# Side-chain replacements in a minibinder for a polyhydroxyalkanoic acid system protein

The target was a polyhydroxyalkanoic acid system protein from Sphingomonadaceae. Its site was a largely hydrophobic surface of strands, helices and loops, with several polar and charged side chains on the helices.

Target sequence: MATPTIIEIPHNLGRDEARRRMAAGIGKLASHIPGGAATVTHSWPSQDQLSLTVTTMGVEVPCTVDAQDTRLRVTLQLPAMLGLMSGPIKAIVQKQGERLLLDKKPDQTA

Starting 64-residue binder: SDEEVEGMLAYTRFAIKVLNGENNATEEEKRAYKRLYKELSKILSPKEIKIFEFILMVLVILFQ

Here is the predicted structure of the unmutated complex.
């Protein structure tokens, strides 16, 4: 039985802006991953919690993103056949999320 | 390591560009995909690699 992969991504946005970024990410998924080879479904079980399910090749991969004041917690249920990839996935998501969520705009348009 | 993570991000950006029908992948992205696919194939079947790849694409796009 695969252990859930838990990824904690710090942010300095506040909970409301973190929620907006999560919603914007859902829109980006729709534009980059049209239905076909895989399906991504989502719901909002609560104001601060996003639930995603990635379904591809008959495999479902549930993902939950929980928005907190200073971090996002991502819980990913990898299929057992990918259990060895938990560490690499965690590292990638944490790095990518930190880039987005700790982004301080350079002042290049002054 | 940070270099391995950056390589996997380049791998994922390549996969996203292919999925979207784009031909603007950088040489770094092309090299990362070729190298990491070879490494992944040592431990994952082709089906498992596709599933892994799609999980990465979804998560990277979500935080893009």

All structures and binding outcomes here were computed, and none was measured in an experiment.

The binder's third helix made most of the contacts, while its first helix lay against target residues including Ile92, Lys95 and Gln96. Each candidate was made from the best design so far, called the baseline, and compared with it. Residues belong to the binder unless marked as the target's.

## The third helix and the target's strands

The first candidate combined Ile51Glu with Phe63Trp and was predicted to bind more weakly. Ile51 had rested against target Thr56, Met57, Val59, Met81 and Leu82, which glutamate only grazed. Near the helix's end, tryptophan reached target Val65 but gave up Phe63's contacts with target Gln96, Gly97 and Leu100. Either a charge in a greasy patch or an oversized ring could have been responsible.

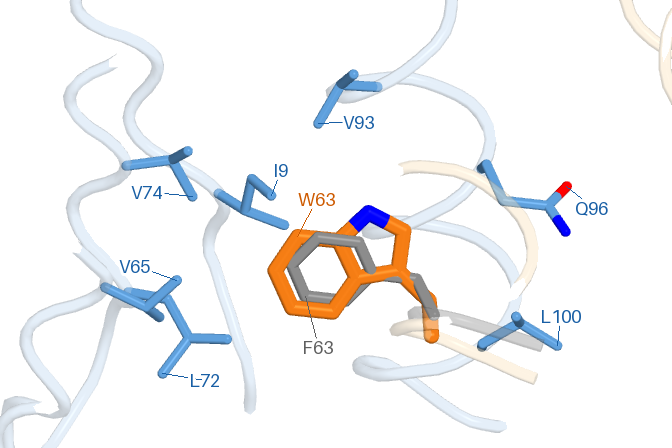
Phe63Trp, with the old side chain gray, the new one orange, and target residues including Val65, Leu72 and Val74 blue. The close-ups each come from a single predicted structure, whose polar contacts are dashed; only those that persist from model to model count as bonds in the text.

With Phe63Tyr alone, computed binding went down sharply. Phe63 had occupied a pocket formed by target Ile9, Leu72, Val74, Val93, Gln96, Gly97 and Leu100. The tyrosine candidate could not be placed reliably, so its contacts were unknown, but an added hydroxyl may have been costly in such nonpolar surroundings.

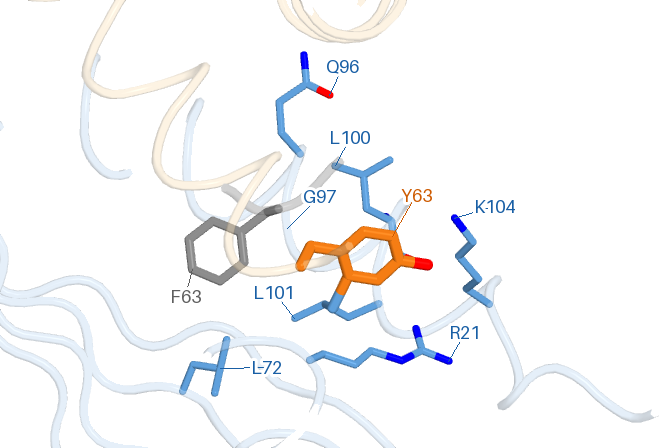
Phe63Tyr, shown with target Leu72, Gln96 and Leu100.

Phe54Gln left predicted affinity about the same, and the baseline stayed. Glutamine preserved the contacts with target Ala38 and Thr56 and added target Ala37, suggesting that this mid-helix position did not need a ring.

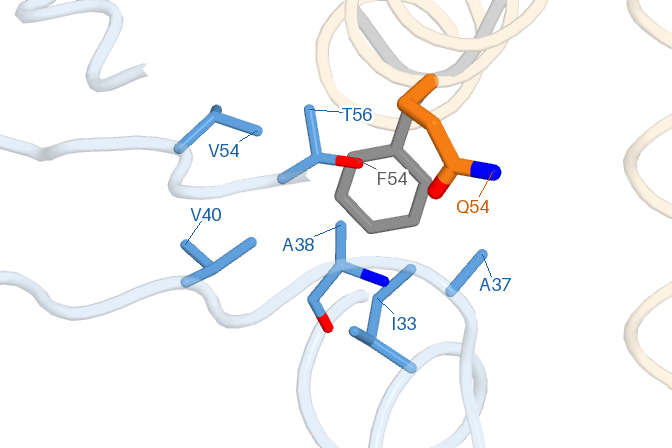
Phe54Gln beside target Ala37, Ala38 and Thr56.

The predicted effect of Leu56Phe with Phe63Asp was strongly negative. Leu56 had touched target Ile92, but no dependable arrangement emerged for the new complex. Burying a carboxylate in Phe63's pocket would probably be expensive, although crowding at position 56 could also have contributed.

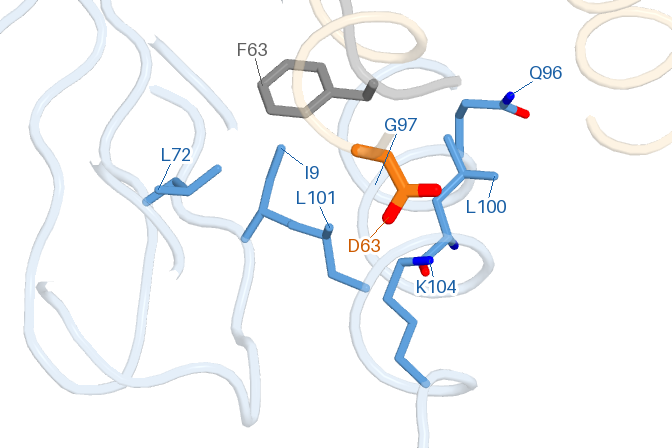
Phe63Asp, shown with target Ile9, Leu72 and Leu100.

Val58Glu with Phe63Ser lowered predicted affinity. Glutamate stayed against target Leu29 and Val54 but lost target Ile33, while the small serine only brushed target Gln96 and Leu100. Both replacements put polar groups where hydrophobic ones had fitted, and their effects could not be separated.

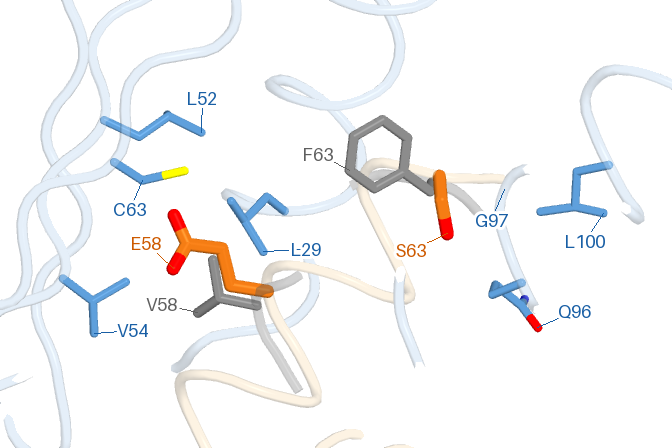
Val58Glu and Phe63Ser with target Leu29, Val54, Gln96 and Leu100.

## Along the third helix and its flanks

A candidate carrying Ile16Leu and Lys47Arg was predicted to bind more tightly and became the baseline. Position 16, in the first helix, remained only marginally in contact with target His32. Early in the third helix, arginine kept lysine's contact with target Met57 and added a hydrogen bond to its backbone, a natural role for a guanidinium group. That bond may have helped, but neither replacement was isolated. Elsewhere, Leu40 gained target Met85, and Phe63 lost its backbone hydrogen bond to target Gln96.

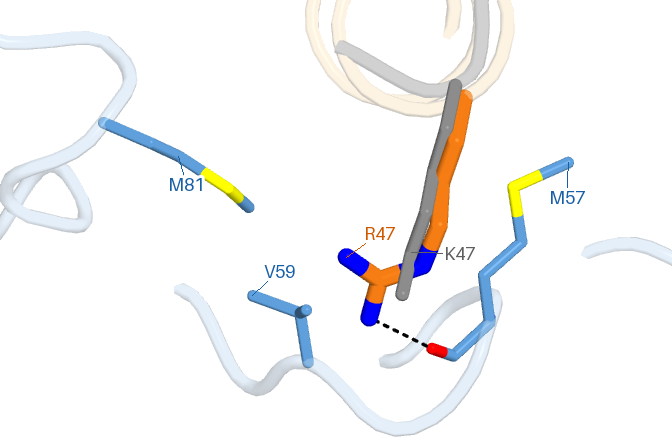
Lys47Arg near target Met57, Val59 and Met81.

Val60Ser and Ile61Val together sent computed binding down. Position 60 had little contact before or after, whereas the shorter Val61 kept target Lys28, Leu29 and His32 but no longer reached target Ile33. Reduced hydrophobic contact, or serine's modest preference for helices, might have explained the decline.

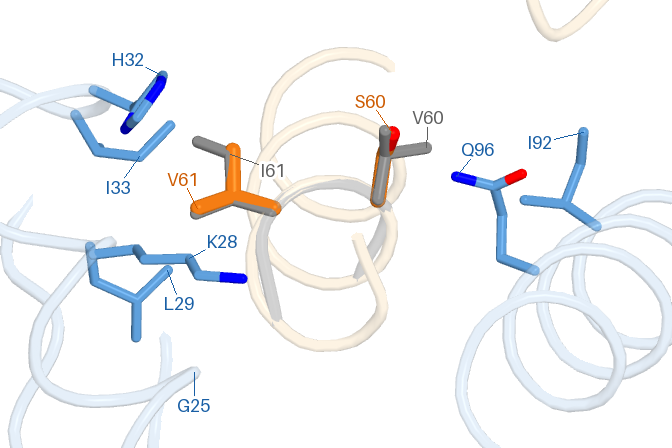
Val60Ser and Ile61Val with target Leu29, His32, Ile33 and Gln96.

For Phe54Ala with Leu59Phe, predicted affinity was higher, and both were carried forward. Leu59 had touched target Val93; phenylalanine also reached target Cys63, Val74 and Leu76 on the strands. Ala54 kept target Thr56 while releasing target Ala37 and Ala38. The new ring plausibly filled spare hydrophobic space, though the gain belonged to the pair.

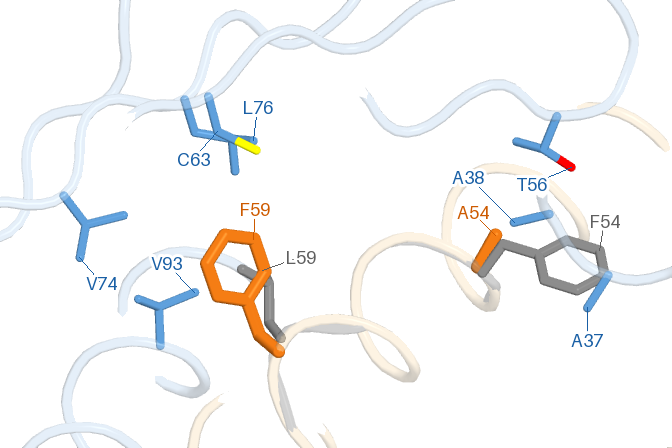
Phe54Ala and Leu59Phe with target Thr56, Cys63, Val74, Leu76 and Val93.

Asp2Glu with Phe52Leu made the design less likely to bind, by the model. The salt bridge from Asp2 to target Lys95 disappeared, as did that from Glu6 to target Arg99. Leu52 met target Leu82, Met85 and Ile89, as phenylalanine had. Lost charge pairing and a smaller side chain at position 52 were both possible causes.

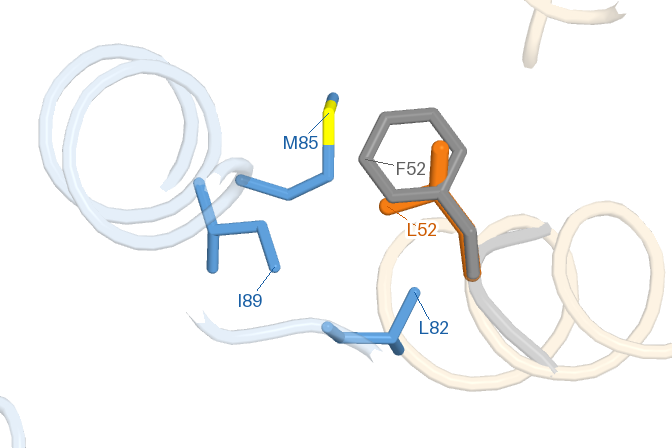
Phe52Leu against target Leu82, Met85 and Ile89.

Pairing the reversion Leu16Ile with Phe63Leu had a negative predicted effect. Position 16 lost its faint contact with target His32 and Pro34. Leu63 retained target Gln96 but not target Leu72, Val74, Gly97 or Leu100, suggesting that it filled the pocket less well than the ring.

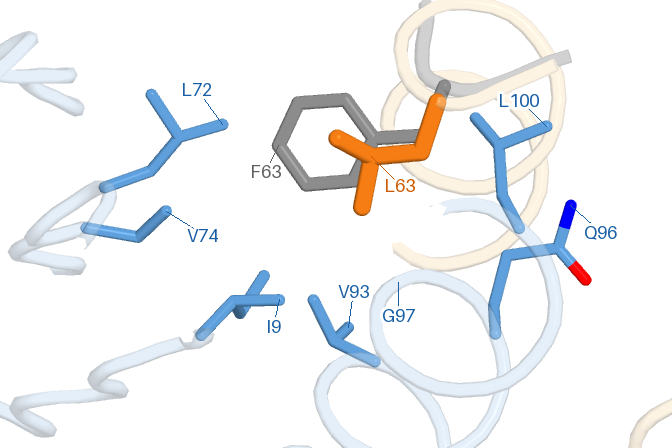
Phe63Leu with target Leu72, Val74, Gln96 and Leu100.

Phe52Tyr with Ile55Val made no clear difference to computed binding and was not kept. Tyrosine held the same contacts with target Leu82, Met85 and Ile89, so this patch seemed to accommodate a hydroxyl. Val55 stayed on target Val61 but lost target Ile89.

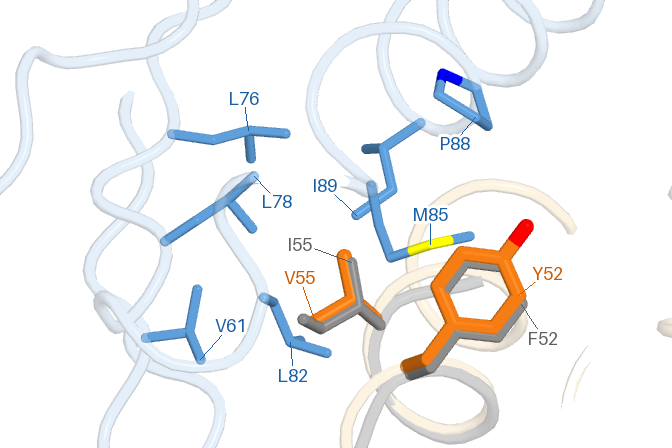
Phe52Tyr and Ile55Val with target Val61, Leu82, Met85 and Ile89.

The Phe63Pro candidate was predicted to bind far more weakly. Of the ring's partners, only target Leu100 remained. Proline probably left the pocket underfilled, and its lack of a backbone amide hydrogen may also have disturbed the helix's end.

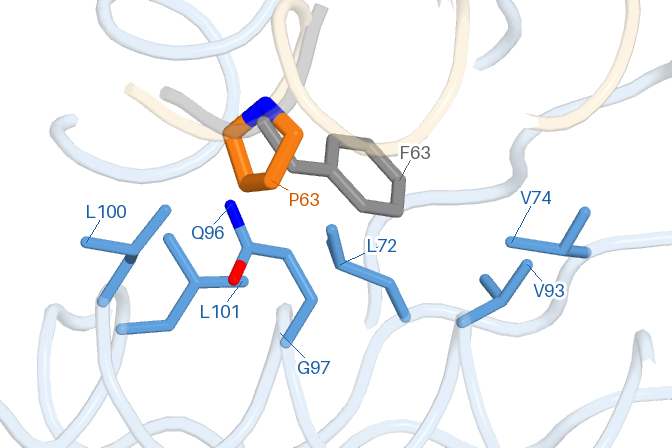
Phe63Pro with target Leu72, Val74 and Leu100.

## Around the target's loops

Leu19Ala raised predicted affinity and entered the baseline. Alanine, in the first helix, touched target Pro34 just as leucine had. Neighboring Asn20 gained contact with target Pro34 and a hydrogen bond to the backbone of target His32, while Val58 exchanged target Leu29 for target Ile33. The smaller side chain may have let the helix settle against this loop.

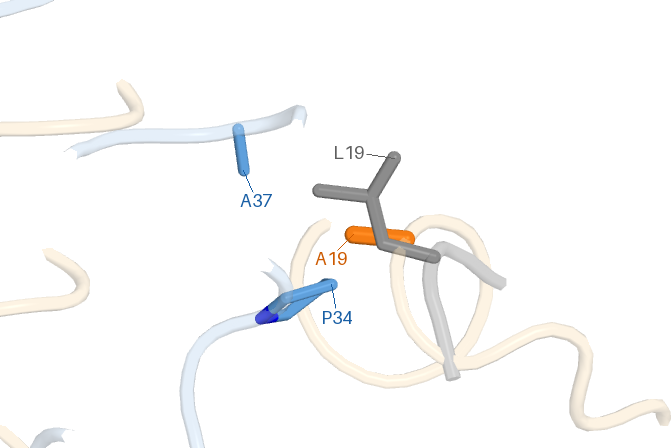
Leu19Ala beside target Pro34 and Ala37.

With Arg47Lys and Phe52Tyr, computed binding was essentially unchanged, so the baseline stood. Lysine still touched target Met57 without the backbone hydrogen bond, and tyrosine kept target Met85 and Ile89 but lost target Leu82. This cautioned against crediting the earlier gain to arginine's bond alone.

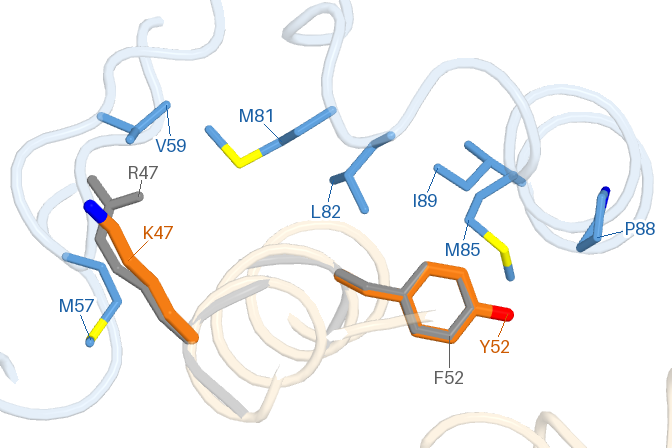
Arg47Lys and Phe52Tyr with target Met57, Leu82, Met85 and Ile89.

Glu48Gly with Phe52Tyr had a roughly neutral predicted effect, and neither was adopted. Glycine gave up most of glutamate's contact with target Met81, which Ile51 picked up, perhaps in compensation. Tyrosine preserved the ring's contacts with target Leu82, Met85 and Ile89.

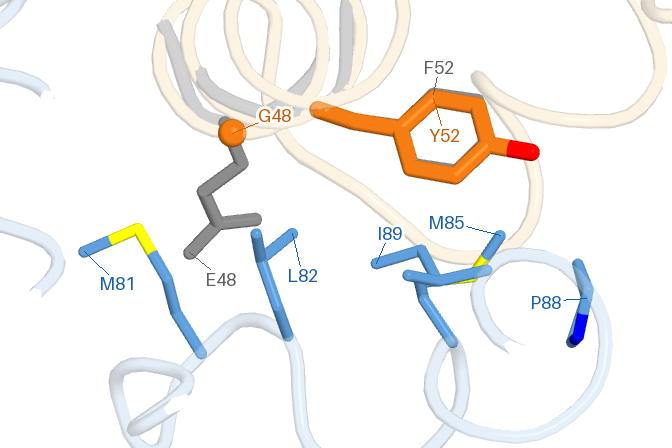
Glu48Gly and Phe52Tyr with target Met81, Leu82, Met85 and Ile89.

## The strand surface and adjoining pocket

Lys50Val with Val58Trp made binding much less likely, by the model. Position 50 still touched target Met57. Tryptophan kept target Val54, lost target Ile33 and spread onto target Leu29, Thr56 and Val61. Meanwhile Ile55 lost target Ile89 and Phe63 lost target Val74. The bulky ring may have displaced the helix, though the loss of lysine could also have mattered.

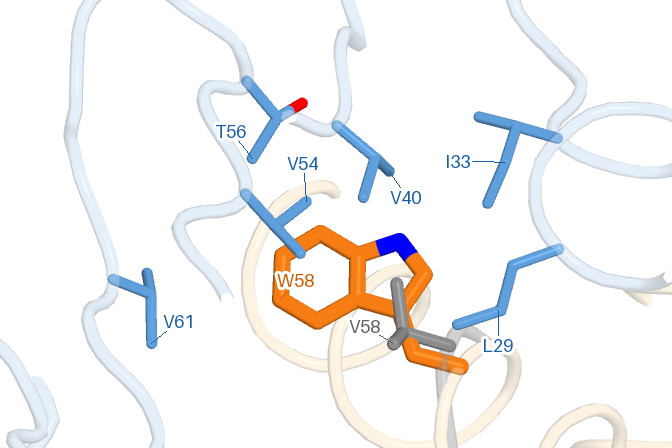
Val58Trp among target Leu29, Val54, Thr56 and Val61.

After Phe63Ile, predicted affinity was far lower. Isoleucine touched target Gln96, Gly97, Leu100 and Leu101 but lost target Leu72 and Val74 on the strands. Although hydrophobic, the branched side chain apparently could not span the pocket.

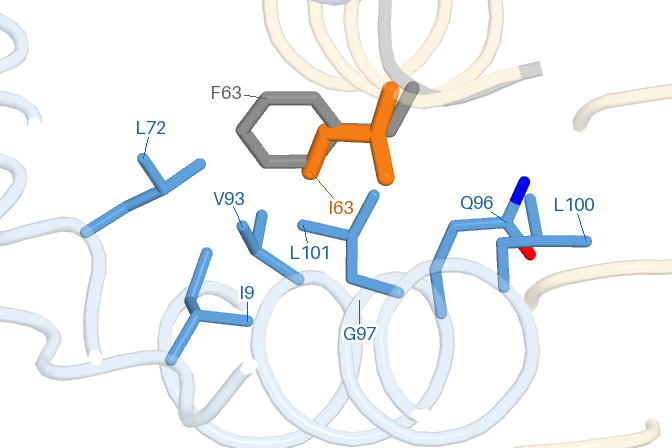
Phe63Ile with target Leu72, Gln96, Leu100 and Leu101.

Phe63Met brought a large drop in computed binding. Methionine met target Val93, Gln96 and Leu100 but lost target Leu72, Val74 and Gly97, and Asn20 lost its hold on target His32 and Pro34. A flexible chain seemed a poor substitute for the flat ring.

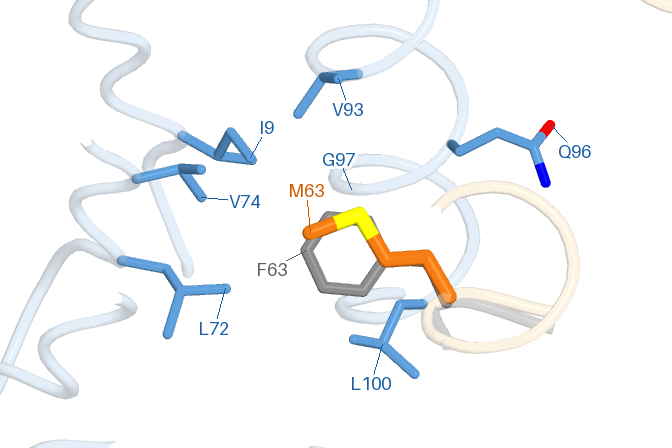
Phe63Met with target Leu72, Val74, Val93 and Leu100.

## The whole interface

The best design was the Leu19Ala candidate, which also carried Ile16Leu, Lys47Arg, Phe54Ala and Leu59Phe. It was predicted to bind far more tightly than the start, with a confidently modelled interface.

Final sequence: SDEEVEGMLAYTRFALKVANGENNATEEEKRAYKRLYKELSKILSPREIKIFEAILMVFVILFQ

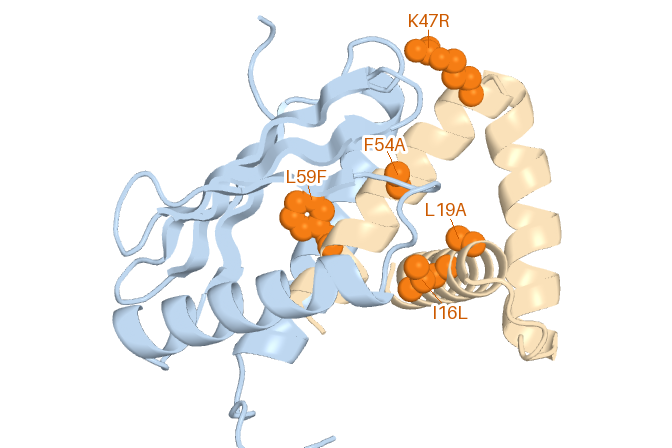
The final complex, with the target pale blue, the binder pale orange and side chains that differ from the start as orange spheres.

The predictions favored a hydrophobic third helix with phenylalanine at position 63, bridging target Leu72 and Val74 and the target helix around Gly97. Every candidate that replaced it fared worse, and tyrosine, proline, isoleucine and methionine each did so alone. They also favored Phe59 against the strands, paired with a small Ala54, and alanine at position 19 beside target Pro34. Leu16 and Arg47 were favored as a pair, though lysine served about as well at 47 alongside Tyr52.

The remaining core contacts were best served by aliphatic side chains at 51, 55, 56, 58, 61 and 62, the last never varied, and by phenylalanine or tyrosine at 52. On the less certain evidence of paired replacements, the predictions argued against charge at 51 or 58, great bulk at 58, shortening Ile61, and disturbing the first helix's acidic contacts with target Lys95 and Arg99, although those salt bridges were absent from the final model.